# Editing a Nanobody Against Flagellar FliJ

The starting design is a nanobody modelled against a helical surface of the flagellar protein FliJ from an unclassified Armatimonadota bacterium.

Target sequence: MAKFKFRLETVRKVRDRAREDAKREYLEAIARRVQAEAERDEIQKRLAAIASFPARDITDRFSQDAMILRLTDDVSSQETVISILLIEEDEARRAYLQARQDAEAIERLREKRHAEWLAEEDRLENLALDEWATQRRWA

Starting nanobody: QVQLVESGGGLVQAGGSLRLSCAASGITFNIYGGAWYRQDPGKQRALVARITSKGYTVYDDSVKGRFTISRDNAKNTVHLQMNSLKPEDTAVYYCNAVFLELNRAYWGQGTQVTVSS

The two are predicted to dock like this:
Amino acid sequence: MAKFKFRLETVRKVRDRAREDAKREYLEAIARRVQAEAERDEIQKRLAAIASFPARDITDRFSQDAMILRLTDDVSSQETVISILLIEEDEARRAYLQARQDAEAIERLREKRHAEWLAEEDRLENLALDEWATQRRWA
Amino acid sequence: QVQLVESGGGLVQAGGSLRLSCAASGITFNIYGGAWYRQDPGKQRALVARITSKGYTVYDDSVKGRFTISRDNAKNTVHLQMNSLKPEDTAVYYCNAVFLELNRAYWGQGTQVTVSS
């Protein structure tokens, strides 16, 4: 009994691995961005808390103002980190969507070739049965 | 301690070119993402160009086709090639770099670019 062989099986496997690798990179990019946003949010909470705290004297006020300036700079730094990570995430998403499309296209081709192979096997079987039946009528 | 040092600024006539360079020192990690900002007197710093770790770039519309941001990972530097300069390009230009291992962005001290008509 003949077996179905897909001529592009190696290409299919390479594309499937590329899809899985691109998916992993995309999920990692999301995780990095989410973590950076959480860190920015925590710094903003600290800034709000300190800004609402009444100073006791002039020395305390100078210390409070220095902390506010530092935390404001920390938020700005995290905004910059997030901006870079958003670009990286968007490009990783595009790469994953392309890799998925490429893998799906070759999977559909494999399915089509397999269906064509099955139909040809059915045709050949029916021809053999017809030939056998014809020979018995003449015998 | 991390320091970013800009160079390549100066005075140039309209239509001329400059190449800004930004080198990171005091760190063994590569720049994850780099950018150039400009600052006009009395205004906030504005993004001019950005490059990611994989080399993807984003440009302000006013500089597209004239400026090119690039990176050299071996030297741990970011560059801005500024062609077809106009008087309105006159500003202080700042390097900004993100180091992922430190989860932090750093600024350079700025370099003056002056374009005369």

Numbering runs sequentially along each chain rather than following an antibody scheme, and residues belong to the binder unless marked as the target's. CDR1 and CDR2 cover target Ile84, Ile87 and Glu88, while CDR3 lies over target Ser77, Thr80 and Val81 and reaches target Glu39. All structures and binding outcomes here come from a predictive model, not from measurement.

## 1. Gly33Pro

Problem: Gly33 in CDR1 only grazes target Ile84. What does proline do here?

Solution: The mutant ranks far below the starting design, which remains the current lead. The model cannot place it reliably, perhaps because proline distorts the backbone or needs too much room.

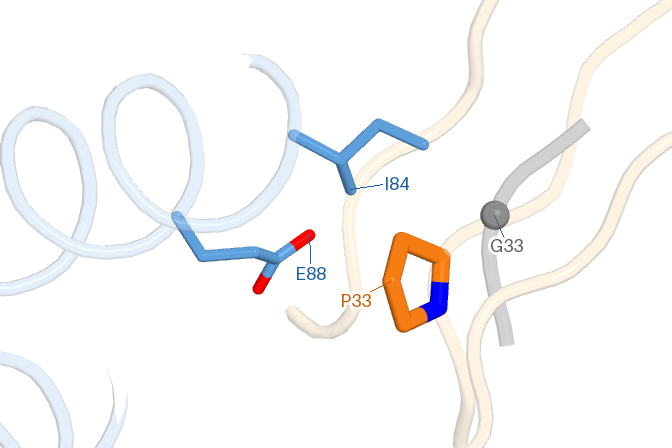
Gly33Pro near target Ile84 and Glu88, with the old side chain gray, the new one orange and target residues blue. Here and below, any dashes link polar atoms that lie close in one sampled model; a bond that most other predictions lack is treated as absent in the text.

## 2. Tyr32Trp/Ser53Thr/Asn103Gly/Arg104Leu

Problem: Tyr32 rests against target Ile84, Leu85 and Glu88. Ser53 and Asn103 hydrogen-bond to target Glu88 and Glu39, respectively. Arg104 pairs with target Asp73 and Asp74 but lies near target Arg70. How does replacing all four fare?

Solution: Predicted affinity falls sharply. No dependable pose emerges, and the loss cannot be assigned to any one edit.

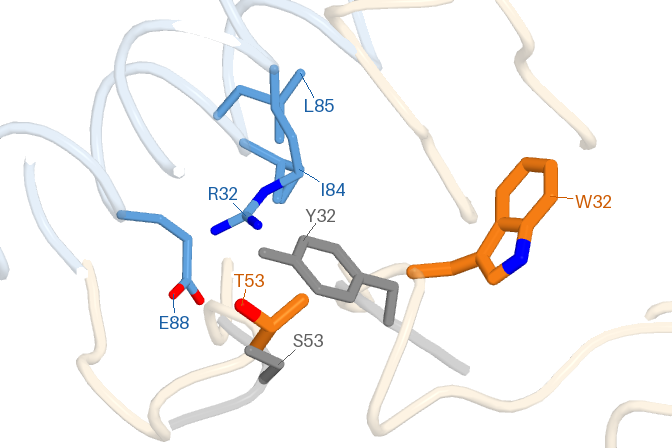
Tyr32Trp/Ser53Thr overlaid on the earlier pose, with target Arg32, Ile84, Leu85 and Glu88.

## 3. Gly33Tyr

Problem: What if Gly33, just within reach of target Ile84, becomes tyrosine?

Solution: This mutant scores far below the current lead and has no convincing placement. Together with the proline result, this suggests that the position needs glycine's small size or flexibility.

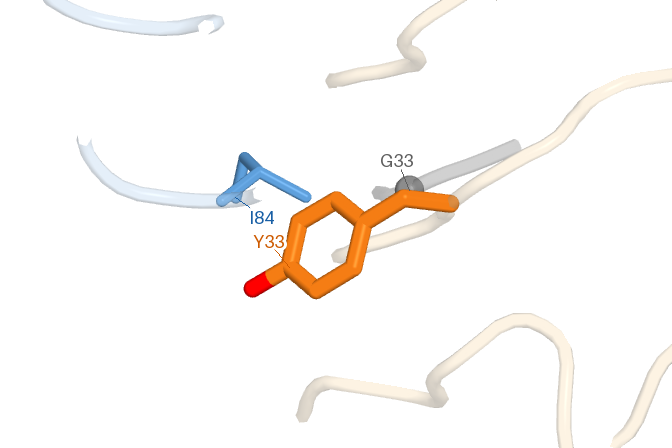
Gly33Tyr beside target Ile84.

## 4. Tyr32Phe

Problem: Tyr32 in CDR1 contacts target Ile84, Leu85 and Glu88. What follows from removing its hydroxyl?

Solution: The ranking is essentially unchanged, and the current lead stays. Phenylalanine keeps the contacts with target Ile84 and Leu85 but loses target Glu88, which gains a backbone hydrogen bond from Lys54. Contacts from Arg50 to target Ile87 and Asn103 to target Glu39 also disappear. The ring seems to matter more than the hydroxyl.

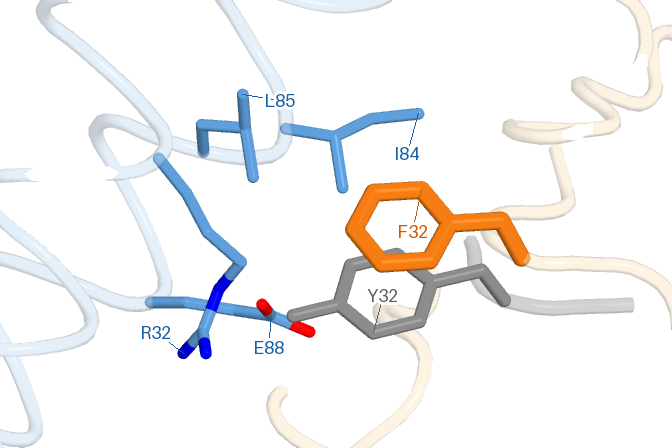
Tyr32Phe with target Arg32, Ile84, Leu85 and Glu88.

## 5. Arg50Leu

Problem: Arg50 in CDR2 lies against target Ile84 and Ile87. How does leucine compare?

Solution: The edit is predicted to improve binding, and this mutant becomes the current lead. Leu50 contacts target Ile84, while new hydrogen bonds join Tyr37 to target Thr80 and Asn96 to target Ser77 and Thr80. Tyr32, Lys54 and Val58 lose contacts with target Leu85, Glu25 and Ile87, respectively. A shorter, uncharged side chain probably suits this hydrophobic patch and lets the helix settle against nearby polar groups.

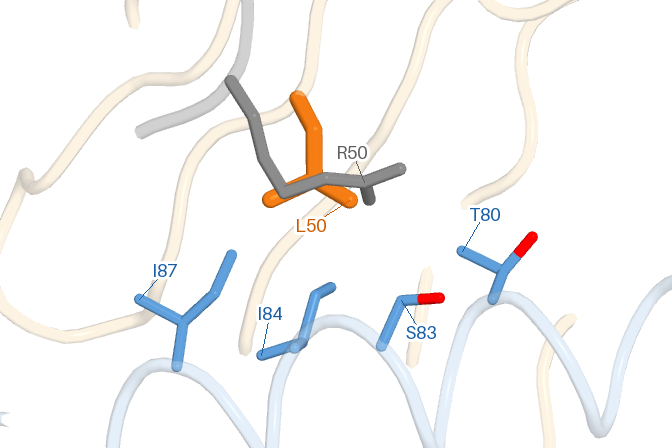
Arg50Leu with target Thr80, Ser83, Ile84 and Ile87.

## 6. Tyr106Met

Problem: Tyr106 in CDR3 brushes target Ser77. What does methionine change?

Solution: The mutant ranks lower. Methionine makes equally little contact, but neighboring Trp107 stops packing against target Asp73, so the effect may be indirect.

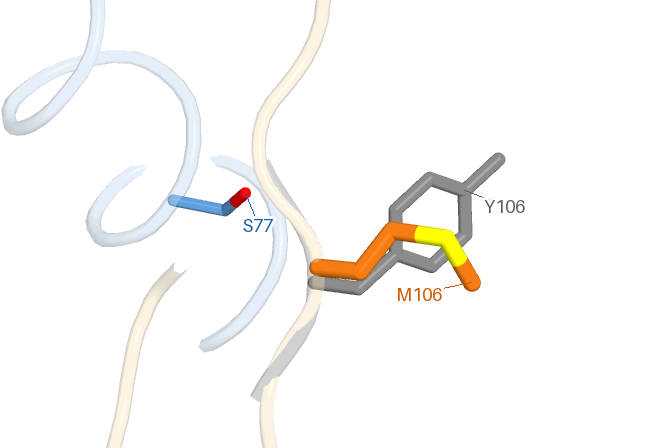
Tyr106Met near target Ser77.

## 7. Asn96Ser

Problem: Asn96 in CDR3 hydrogen-bonds to target Ser77 and Thr80. How does the shorter serine fare?

Solution: Predicted affinity falls. Serine makes neither bond, and the hydrogen bonds from Tyr37 to target Thr80 and Trp107 to target Asp73 vanish too. Serine is apparently too short to sustain this network, and added packing elsewhere does not compensate.

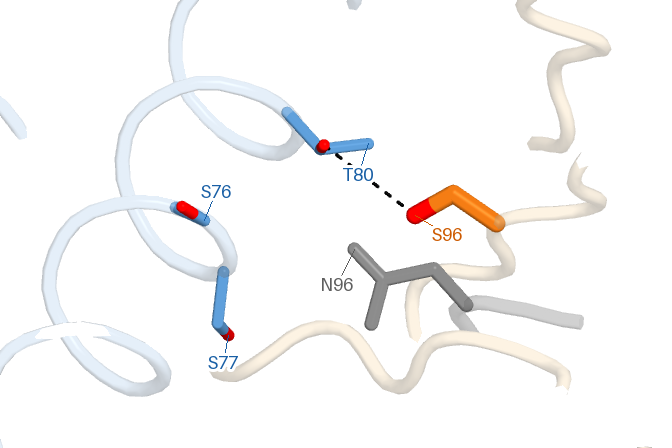
Asn96Ser with target Ser76, Ser77 and Thr80.

## 8. Leu50Tyr

Problem: Leu50 sits against target Ile84. What happens with tyrosine?

Solution: By the model, this mutant is far less likely to bind, and its pose is uncertain. A broad, rigid ring may not fit where leucine or flexible arginine can.

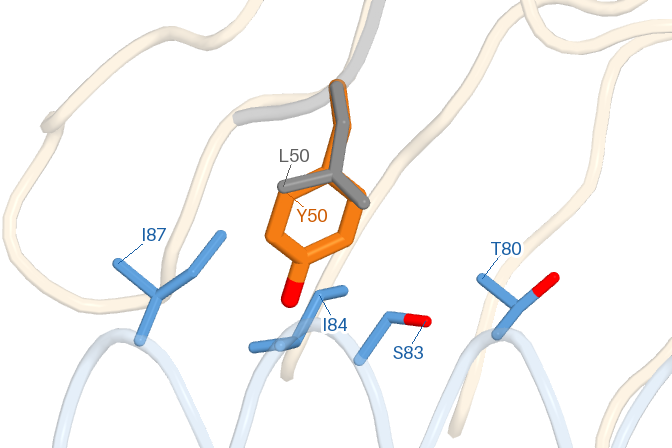
Leu50Tyr overlaid on the earlier pose, with target Thr80, Ser83, Ile84 and Ile87.

## 9. Asn103Met

Problem: Asn103 in CDR3 touches and hydrogen-bonds to target Glu39. What is the effect of methionine?

Solution: The mutant scores above the current lead and replaces it. Met103 leaves target Glu39 to rest against target Gln35 and Ala36, and its backbone hydrogen-bonds to target Gln78. This arrangement seems worth more than the old polar contact.

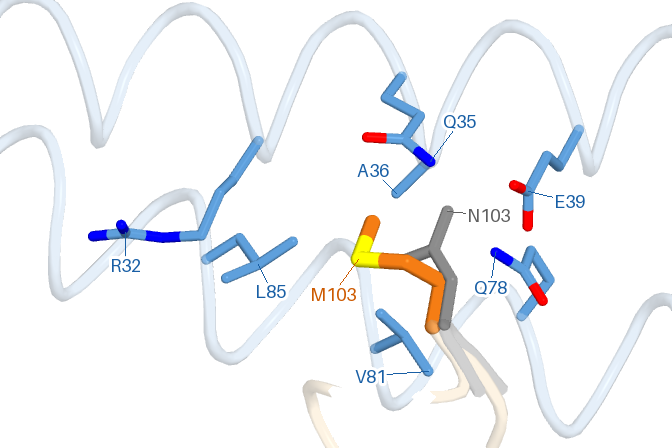
Asn103Met with target residues including Gln35, Ala36, Glu39 and Gln78.

## 10. Tyr106Gln

Problem: Tyr106 still only skims target Ser77. How does polar glutamine do?

Solution: The edit is predicted to impair binding. Glutamine makes the same marginal contact, so the contacts do not explain the result.

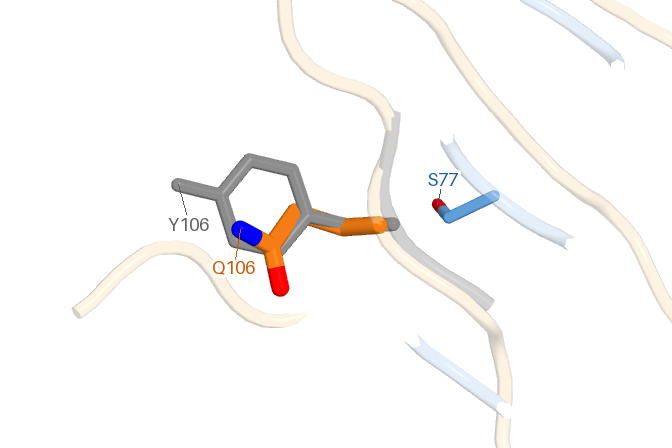
Tyr106Gln near target Ser77.

## 11. Lys54Arg/Tyr56Arg/Met103Tyr/Arg104Gln

Problem: In CDR2, Lys54 grazes target Glu25, Glu88 and Glu91, and Tyr56 leans on target Ile87 and Glu91. In CDR3, Met103 covers target Gln35 and Ala36, and Arg104 forms a salt bridge with target Asp74. What do the four edits do together?

Solution: Predicted affinity rises, making this the current lead. Arg56 retains the contact with target Ile87 and forms a salt bridge with target Glu91. Tyr103 keeps methionine's contacts and adds target Arg32, while Arg54 and Gln104 hardly touch the target. The new charge pair and broader packing are plausible causes, but no edit is tested alone.

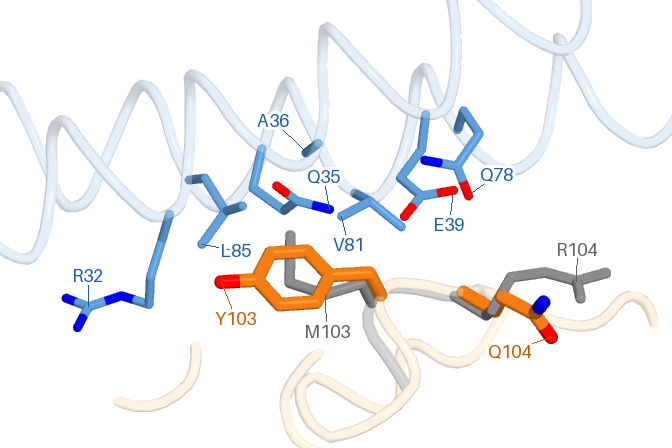
Met103Tyr/Arg104Gln with target residues including Arg32, Gln35, Ala36, Gln78 and Val81.

## 12. Thr52Tyr

Problem: Thr52 in CDR2 contacts target Ile84, Ile87 and Glu88. How does tyrosine compare?

Solution: The mutant ranks far lower, with no reliable binding position. The ring probably overfills the space among those target residues.

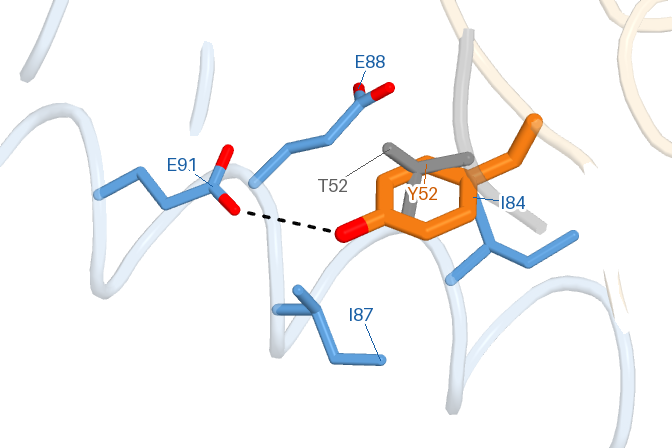
Thr52Tyr with target Ile84, Ile87, Glu88 and Glu91.

## 13. Leu50Arg/Arg56Tyr/Tyr103Thr/Ala105Gly

Problem: Leu50 meets target Ile84, Arg56 meets target Ile87 and Glu91, Tyr103 covers target Arg32, Gln35 and Ala36, and Ala105 contacts target Ser77. What comes of two reversions plus two smaller CDR3 residues?

Solution: Predicted affinity drops steeply, and no trustworthy pose remains. Undoing the favorable Arg50Leu edit may contribute, but the four effects cannot be separated.

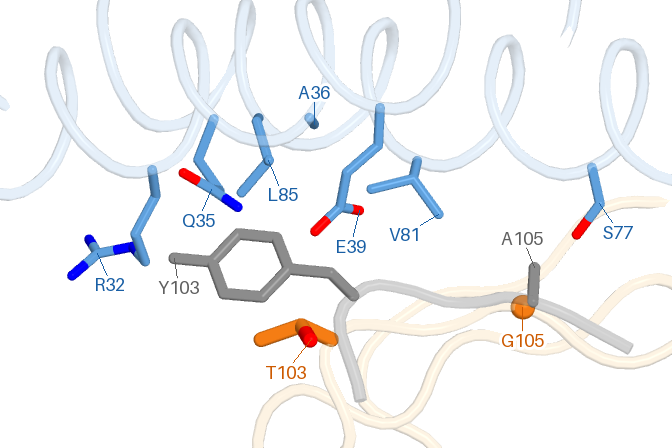
Tyr103Thr/Ala105Gly with target residues including Arg32, Gln35, Ala36 and Ser77.

## 14. Leu100Pro

Problem: Leu100 in CDR3 rests on target Arg32. What does proline do in this loop?

Solution: The mutant scores below the current lead. Pro100 makes no lasting contact, and Tyr103 loses target Gln35, Ala36 and Gln78, suggesting that proline reshapes the loop.

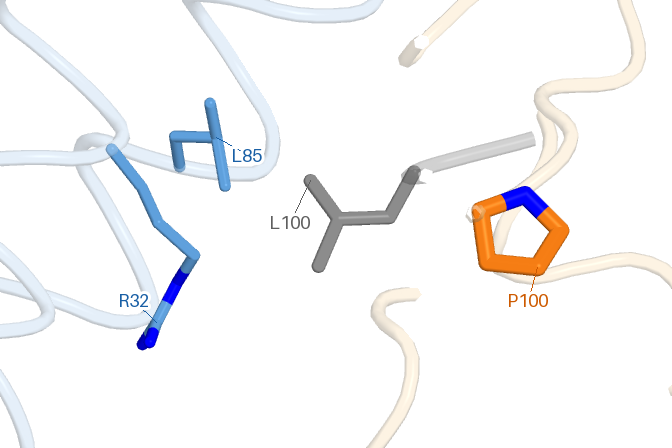
Leu100Pro with target Arg32 and Leu85.

## 15. Tyr32Ile

Problem: Tyr32 now packs against target Ile84 and Glu88 and hydrogen-bonds to the latter. How does isoleucine fare?

Solution: The edit is predicted to impair binding severely. Ile32 has no stable target contact, Leu100 loses target Arg32, and Tyr103 loses target Ala36. Since phenylalanine is tolerated in the starting design, the ring's reach and shape probably matter more than hydrophobicity alone.

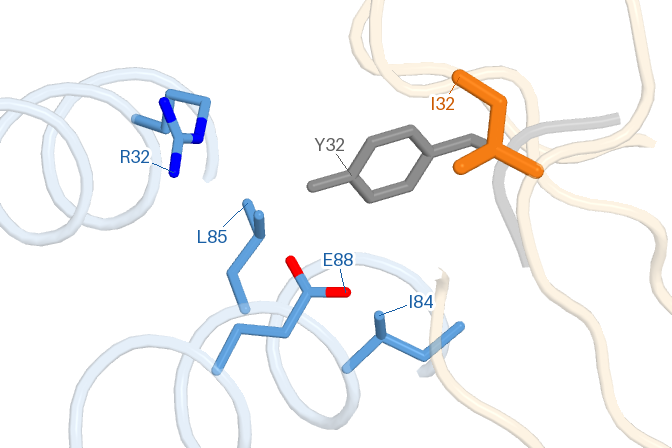
Tyr32Ile with target Arg32, Ile84, Leu85 and Glu88.

## What the target asks of a binder

Mutant 11 is the best overall, carrying Arg50Leu/Lys54Arg/Tyr56Arg/Asn103Tyr/Arg104Gln relative to the start. It ranks far higher than the starting design, and its interface is confidently predicted.

Final nanobody: QVQLVESGGGLVQAGGSLRLSCAASGITFNIYGGAWYRQDPGKQRALVALITSRGRTVYDDSVKGRFTISRDNAKNTVHLQMNSLKPEDTAVYYCNAVFLELYQAYWGQGTQVTVSS

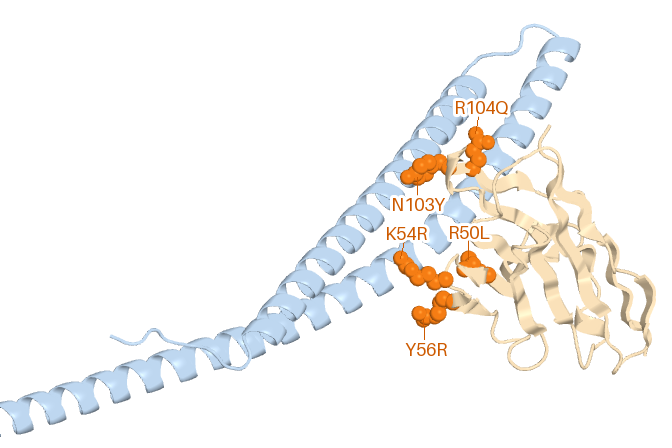
The final complex, with the target pale blue, the binder pale orange and side chains that differ from the start as orange spheres.

Around target Ile84, Ile87 and Glu88, the predictions favor tyrosine or phenylalanine at binder position 32, leucine at 50, and the compact Gly33 and Thr52. Ser53 and Arg56 provide polar partners for target Glu88 and Glu91, though neither is tested alone.

Along the same helix, the model favors Asn96, which joins framework Tyr37 and Trp107 and the Ala105 backbone in a hydrogen-bond network around target Ser77 and Thr80. Val98 packs alongside, and Arg45 pairs with target Asp73. Facing target Arg32, Gln35 and Ala36, the preference is for Leu100 and a large side chain at 103, such as methionine or tyrosine.

The predictions argue against tyrosine at 33, 50 or 52, proline at 33 or 100, isoleucine at 32 and serine at 96. They also favor keeping Tyr106, despite its slight contact with the target.